Nanobody variants against bacterial cytochrome c biogenesis protein CcdA

Target sequence: MPAHLVVLITAGSVEEGQRIAHSLVEERLAACANTVSPIESVYRWQGQVQHDQEVLLIVKTAASMLERLAARVKQLHSYEVPEIIALPIVAGADDYLQWIDEQTGPSPEAGVRIAVE

Starting nanobody (VHH): EVQLVESGGGLVQPGGSLRLSCAASGFSISFAFMGWFRQAPGQEREFVAAILVAVNVADYSDSAEGRFTISRDNAKNTVYLQMNSLKPEDTGVYFCARILPGDDFNERYVWGQGTQVTVSS

This is the structural model for those sequences.
């Protein structure tokens, strides 16, 4: 079972992408979110091929956060069907993977009473 | 309202097969961590299999590995357990579970009602 994931999220604007990235990291649903802008997107929507410039978020998180991360993105995202896909991290530098764990989930101080109960 | 409804249990001879289904409602399984557990009379509920649905990666207990397969169908919002080469030791009530993050064992799982599997000659 993979412990860490990369989550790819597409946003319609830099402002939207930055808002989503900030919220995910601030709420400890993700350790990091990189923004790639612009990206050129080609896709079929409502029977027609569309061409747009969009923003790609590359998000790193613990696998245990995925469901809550996806739910939060759906709340924040302007798209009716946001692009949210996950990829397993099969290997990485140990200290970086440990850092992901430290930055996700309840903070040690904030979550200590709840987690022990 | 979150619900998990298991089906597909029954009586089967040793060496037989069953396919269990767990239909989820009130949430999408697409990003969930889902599992199967079983409980024999007088025993604690034990892990059988789990799947991280979004990445389609599964894990199994030692007793299930090689014989059982967990899978999902996102369109039906359903998780399956294909059980092959069944043994009398596999007899018990099989529970579907939604596995939640955190360390609170009492709130880590959302359980279905269970389906009886009986393996006997």
């Amino acid at each position: 079972m993979p412990a860490h994931l990369v989550v790819l999220i597409t946003a319609g604007s830099v402002e939207e992408g930055q808002r989503i990235a900030h919220s995910l990291v601030e709420e400890r649903l993700a350790a990091c979110a990189n923004t790639v802008s612009p990206i050129e997107s080609v896709y079929r929507w409502q029977g027609q091929v569309q061409h747009d410039q969009e923003v790609l978020l590359i998000v790193k998180t613990a696998a245990s956060m995925l469901e809550r991360l996806a739910a939060r993105v759906k709340q924040l995202h302007s798209y009716e069907v946001p692009e949210i896909i996950a990829l397993p991290i099969v290997a990485g530098a140990d200290d970086y993977l440990q850092w992901i764990d430290e930055q996700t989930g309840p903070s040690p101080e904030a979550g200590v009473r709840i987690a022990v109960e | 309202e979150v619900q998990l409804v298991e089906s597909g249990g029954g009586l089967v001879q040793p060496g037989g097969s069953l396919r269990l289904s767990c239909a989820a409602s009130g949430f999408s399984i697409s990003f969930a961590f889902m599992g199967w557990f079983r409980q024999a009379p007088g025993q604690e509920r034990e892990f059988v299999a789990a799947i991280l649905v979004a990445v389609n990666v599964a894990d199994y207990s030692d007793s299930a590995e090689g014989r059982f397969t967990i899978s999902r169908d996102n369109a039906k919002n359903t998780v399956y357990l294909q059980m092959n080469s069944l043994k009398p030791e596999d007899t018990g009530v099989y529970f579907c579970a939604r596995i939640l993050p955190g360390d609170d064992f009492n709130e880590r799982y959302v359980w279905g009602q269970g389906t009886q599997v009986t393996v006997s000659s």

The site on CcdA combines a helical stretch (A63 to R68, and A70), strand residues (L5, I84 and A86 to P88) and loop residues (M1, P2 and P106). Numbering runs sequentially along each chain and follows no antibody scheme.

In the starting binder, F31 of CDR1 rests against target L66, A70 and I84, and F33 against target M1. In CDR2, V55 covers target A86, L87 and P88, while V57 meets target M1 and P2. In CDR3, R98 forms a salt bridge with target E67, and P101 lies against target S64.

All structures and binding outcomes here are computed predictions, not measurements. Each design is compared with the parent, meaning the best design so far.

Design 1. Swapping S to G at position 28 of the binder is predicted to be highly detrimental to binding. In the parent, this CDR1 serine only grazes target E67, and the variant has no reliable docked position. So light a contact hardly explains the loss, although glycine may make the loop too flexible. The parent stays.

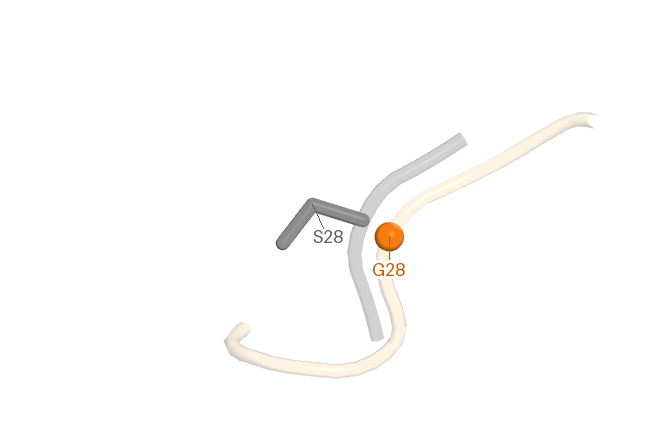
S to G at position 28, with no target residue near enough to draw; close-ups show the old side chain in gray, the new one in orange and target residues in blue. These views use one predicted model apiece and draw its polar contacts as dashes; the discussion ignores those that don't recur across predictions.

Design 2. If F to M at position 31 and F to Y at position 33 are tested together, they should come out behind the parent. The two CDR1 rings normally meet nonpolar target side chains, F31 at L66, A70 and I84, and F33 at M1. The variant's contacts are uncertain. Methionine gives up a rigid ring and tyrosine adds a polar hydroxyl, so either could be responsible. Neither is kept.

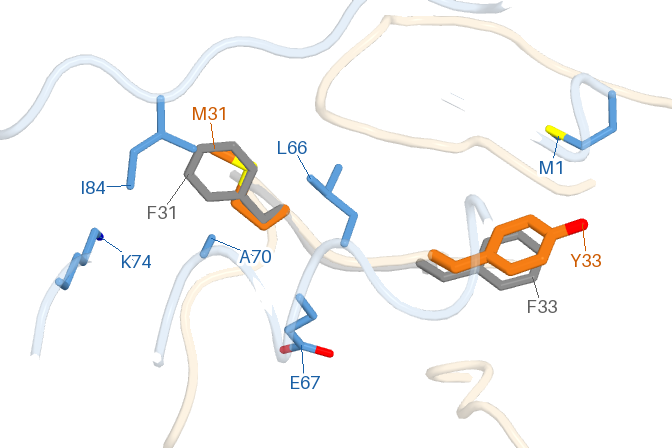
F to M at position 31 and F to Y at position 33, with target M1, L66, A70 and I84.

Design 3. With F to Y at position 31 and D to P at position 103, predicted affinity falls sharply. The binder can no longer be placed with confidence. Tyrosine would bring a hydroxyl to the hydrophobic patch under F31. Binder D103 has no stable target contact, but proline could restrict the CDR3 backbone. The effects cannot be separated, and both swaps are dropped.

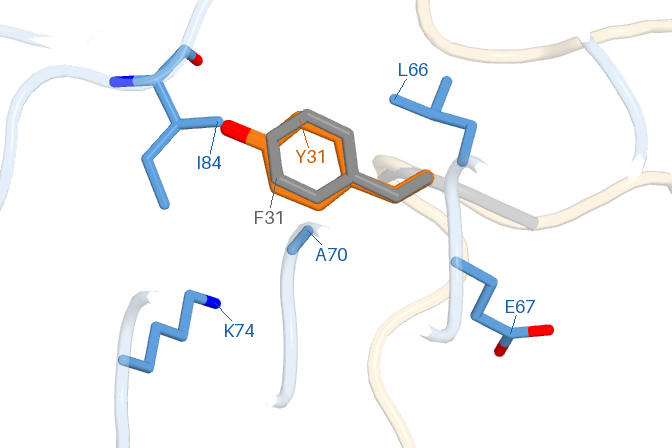
F to Y at position 31, beside target L66, A70 and I84.

Design 4. When F to N at position 31 and F to L at position 33 are introduced, the modelled complex is much weaker. No dependable pose emerges. A small polar amide seems a poor substitute for the ring against target L66, A70 and I84, and leucine may cover target M1 less well. Either or both may matter, and the parent stands.

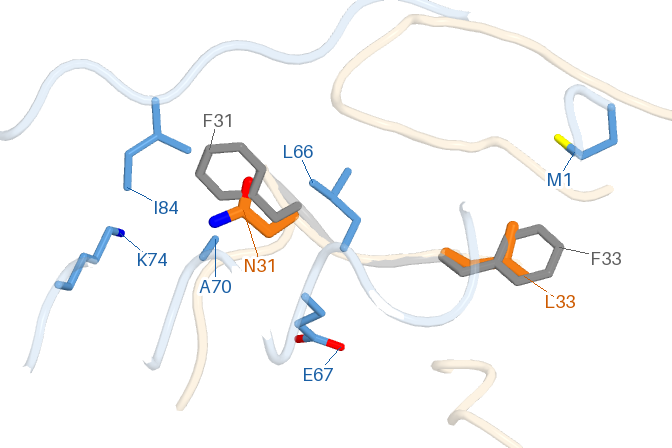
F to N at position 31 and F to L at position 33, near target M1, L66, A70 and I84.

Design 5. Applied to this binder, L to A at position 52 is predicted to harm binding severely. In the parent, this CDR2 leucine lightly touches target M1, P2, L5 and A63, while the variant's placement is unresolved. The leucine may fill space between these nonpolar groups that a methyl group cannot reach. L52 stays.

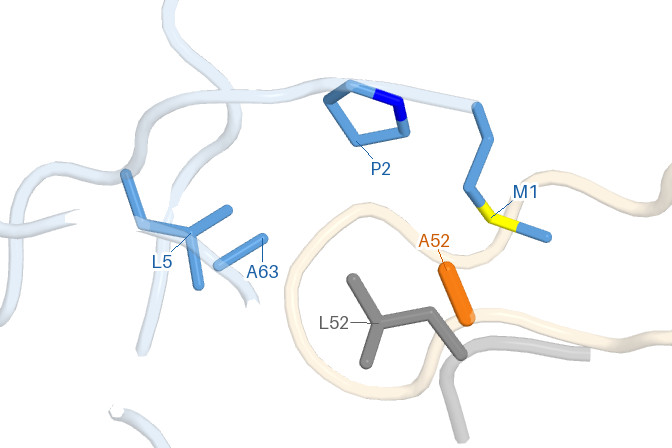
L to A at position 52, among target M1, P2, L5 and A63.

Design 6. The pair F to L at position 31 and D to V at position 59 is expected to finish far behind the parent. Its new contacts cannot be assigned. Leucine is still hydrophobic but lacks the flat face that F31 offers target L66, A70 and I84. Valine removes a CDR2 carboxylate that brushes target M1. The cost could come from either swap, and both are discarded.

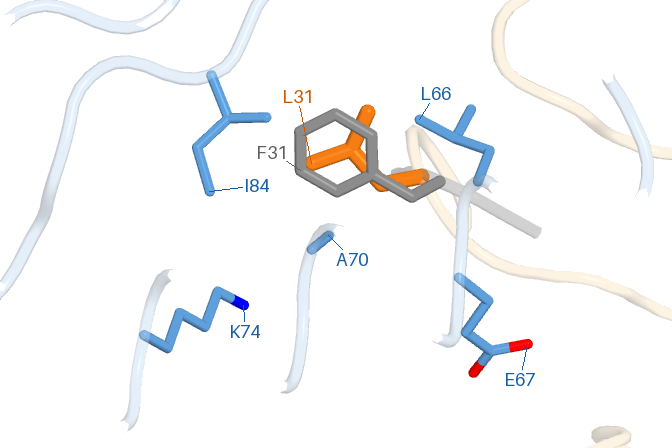
F to L at position 31, with target L66, A70 and I84.

Design 7. Putting V to E at position 57 into the binder lowers predicted affinity steeply. The valine sits against target M1 and P2, and with glutamate there is no trustworthy pose. A longer, charged side chain probably suits these nonpolar partners poorly, since burying a carboxylate means stripping away its water. V57 stays.

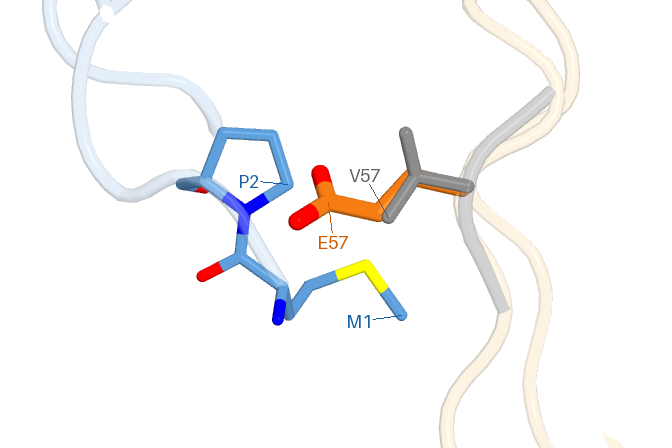
V to E at position 57, next to target M1 and P2.

Design 8. Once V to A at position 55 is introduced, the computed complex is far weaker. In the parent, the branched valine lies across target strand residues A86, L87 and P88. The variant does not dock convincingly, and alanine is probably too short to cover that hydrophobic surface. The parent is unchanged.

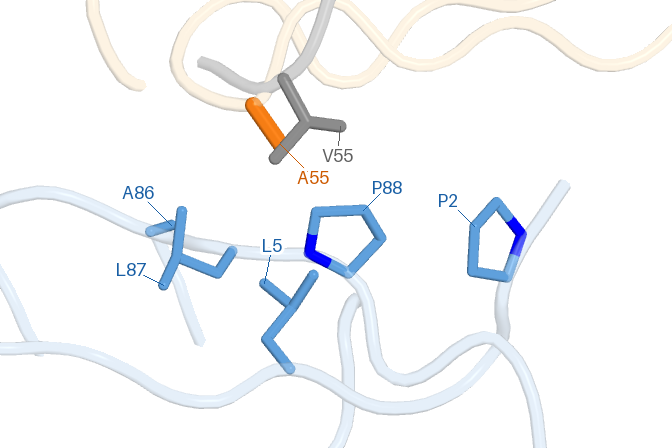
V to A at position 55, with target P2, L5, A86, L87 and P88.

Design 9. The swap F to A at position 27 is predicted to be detrimental to binding. This CDR1 ring makes only marginal contact with target E67, and the variant's pose is uncertain, so the contacts explain little. An aromatic residue here often supports CDR1 from within, a role alanine might not fill. F27 is retained.

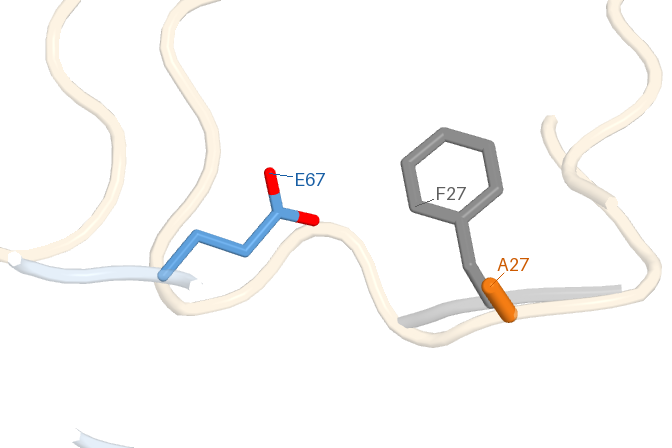
F to A at position 27, near target E67.

Design 10. If D to N at position 103 is tested, it should fall far behind the parent. Binder D103 has no persistent target partner, and the variant cannot be placed reliably, leaving the loss unexplained by contacts. Asparagine is nearly the same size, which suggests that the carboxylate's charge or hydrogen bonding matters. The swap is dropped.

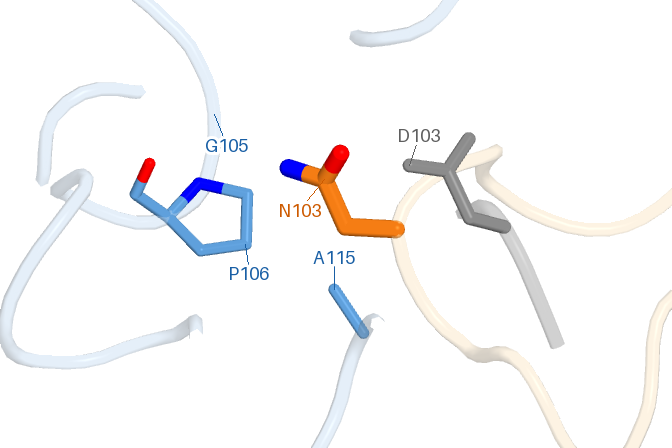
D to N at position 103, with target G105, P106 and A115.

Design 11. With F to S at position 31, predicted affinity drops greatly. The parent's packing against target L66, A70 and I84 gives way to an ill-defined pose. This swap isolates position 31 and supports the inference that the patch needs a large nonpolar partner, which serine cannot supply. F31 stays.

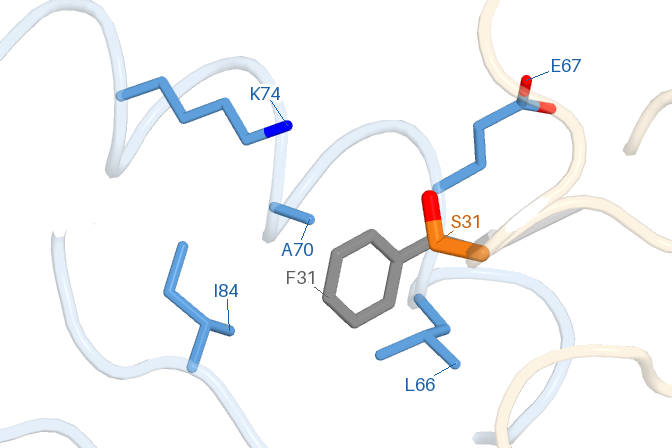
F to S at position 31, beside target L66, A70 and I84.

Design 12. When S to K at position 28 and D to F at position 104 are introduced, the predicted complex is much weaker. Binder S28 skims target E67, while D104 has no regular partner. Lysine could in principle pair with that glutamate, but no reliable pose shows this. Its length or the new hydrophobic bulk in CDR3 could be at fault, and neither swap is kept.

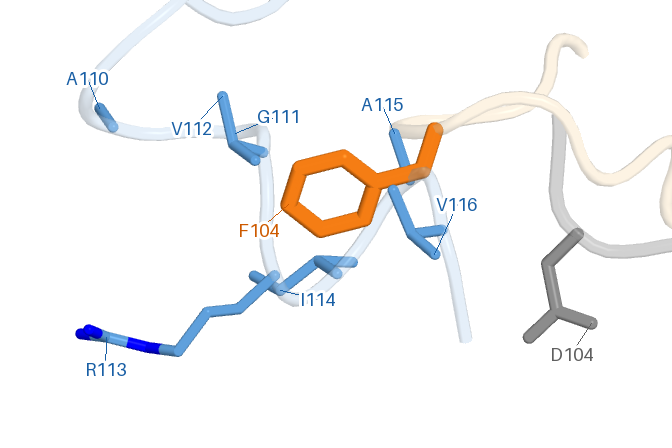
D to F at position 104, with target residues A110 to V116.

Design 13. Applied alone, D to A at position 104 is predicted to be very damaging to binding. The aspartate holds no lasting target contact and the variant's docking is uncertain, so the interface offers no direct explanation. The carboxylate may help set the shape of CDR3. D104 remains.

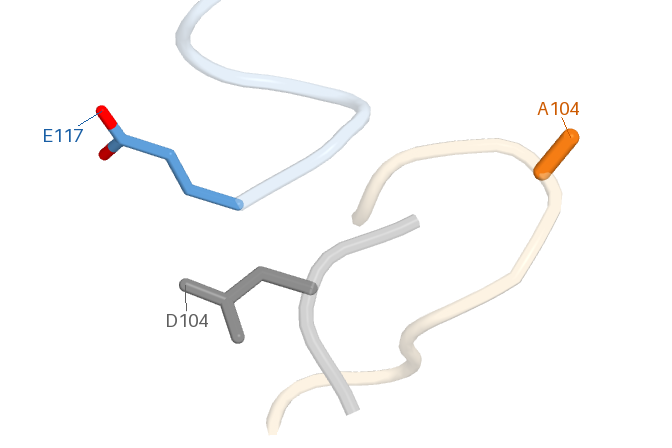
D to A at position 104, near target E117.

Design 14. If F to N at position 105 is tested, it is expected to come out ahead of the parent. Neither side chain has a steady target contact in this comparison, so contacts do not account for the gain. A small polar residue may suit solvent better or let CDR3 settle differently. This design becomes the parent, carrying N105 forward.

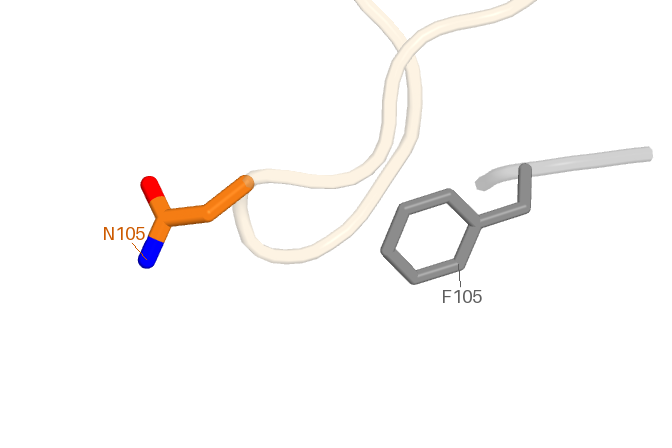
F to N at position 105, with no target residue close enough to draw.

Design 15. With F to A at position 31 and I to Y at position 51, computed affinity falls a long way. The variant has no well-defined binding mode. Alanine removes the ring that covers target L66, A70 and I84. Binder I51 makes only glancing contact with target M1, but tyrosine could crowd the base of CDR2. Their shares of the loss are unknown, and both are dropped.

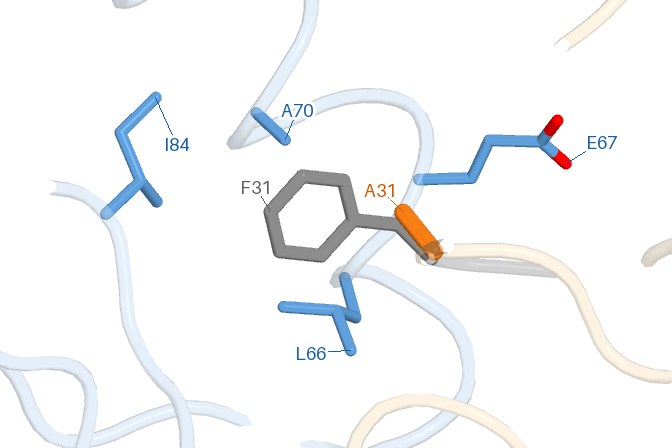
F to A at position 31, with target L66, E67, A70 and I84.

Design 16. Introducing F to Y at position 31 and L to P at position 52 gives a far weaker modelled complex. In this parent, L52 rests on target M1 and L5, and F31 keeps its usual patch. The variant's contacts are unresolved. Proline could distort CDR2 and give up leucine's reach, while tyrosine again adds a hydroxyl at a nonpolar surface. Neither is carried forward.

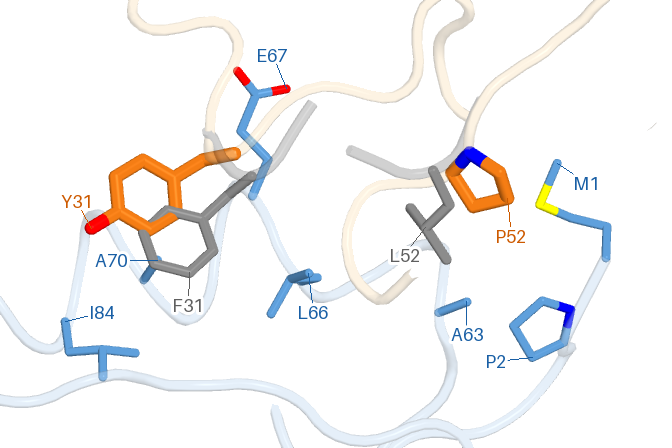
F to Y at position 31 and L to P at position 52, with target M1, P2, A63, L66, A70 and I84.

Design 17. Together, S to T at position 28 and P to Y at position 101 are predicted to benefit binding. T28 grazes target E67 just as serine does. In this parent P101 only brushes target S64 and R68, whereas Y101 lies against S64 and makes a backbone hydrogen bond to R68. Elsewhere, binder F33 gains packing against target A63, binder D59 hydrogen bonds to the backbone of target M1, and binder G102 makes a backbone hydrogen bond to target R68. Replacing proline may free CDR3 to fit the helix, though neither swap is tested alone. Both enter the new parent.

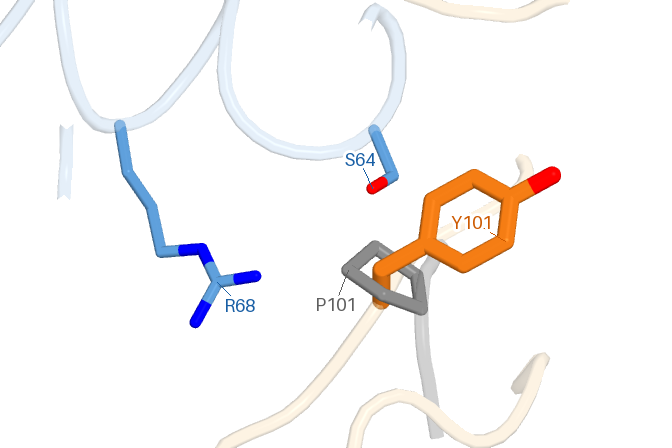
P to Y at position 101, beside target S64 and R68.

Design 18. The swap G to D at position 102 is expected to finish ahead of the parent. Both residues make a backbone hydrogen bond to target R68, so no new contact at this position explains the gain. Aspartate may steady the loop or complement the arginine's positive charge, although no salt bridge is seen. D102 is kept.

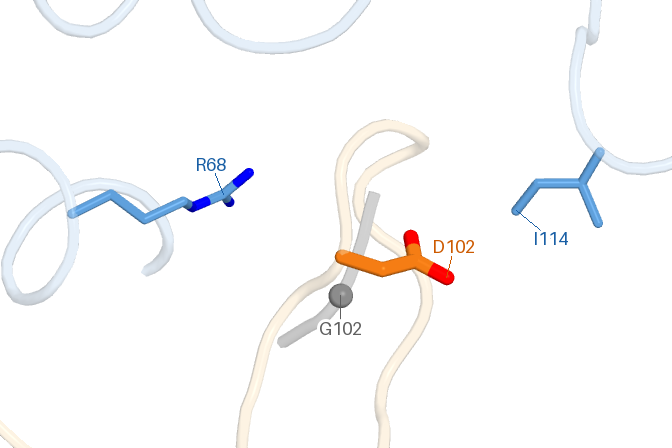
G to D at position 102, with target R68 and I114.

The best design overall is design 18, which has a confidently modelled interface and is predicted to bind far better than the start. It carries S to T at position 28, P to Y at 101, G to D at 102 and F to N at 105.

Final sequence: EVQLVESGGGLVQPGGSLRLSCAASGFTISFAFMGWFRQAPGQEREFVAAILVAVNVADYSDSAEGRFTISRDNAKNTVYLQMNSLKPEDTGVYFCARILYDDDNNERYVWGQGTQVTVSS

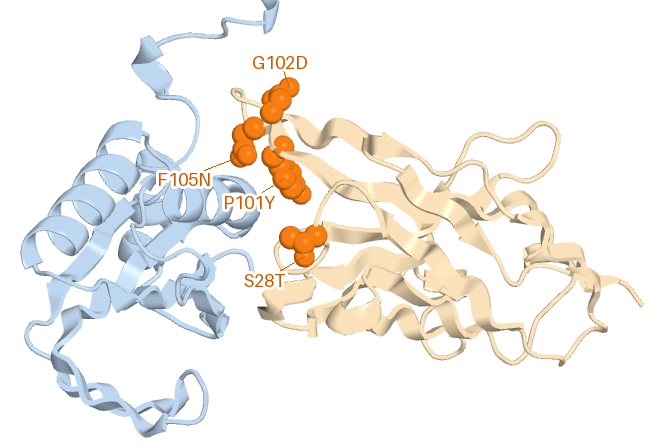
The whole final complex, with the target in pale blue, the binder in pale orange and side chains that differ from the start as orange spheres.

Against this target, the predictions favor hydrophobic coverage from CDR1 and CDR2. Phenylalanine at binder position 31 covers target L66, A70 and I84, and another at 33 meets target M1 and A63, though 33 is never varied alone. Branched nonpolar side chains suit position 52 against target L5, position 55 against target P2 and A86 to P88, and position 57 against target M1 and P2. Binder D59 adds a hydrogen bond to the backbone of target M1.

Along the polar side of the target helix, the predictions favor a CDR3 that supplies charge pairing and hydrogen bonds. Binder R98, never varied, pairs with target E67. Binder Y101 lies against target S64 and, like D102, makes a backbone hydrogen bond to target R68. Binder N105 hydrogen bonds to target S64 in the final model.

The predictions disfavor shrinking binder F31, L52 or V55, and placing a negative charge at 57. They also disfavor alanine at 27, glycine at 28 and loss of the aspartates at 103 and 104, so a residue with little direct target contact is not necessarily free to change.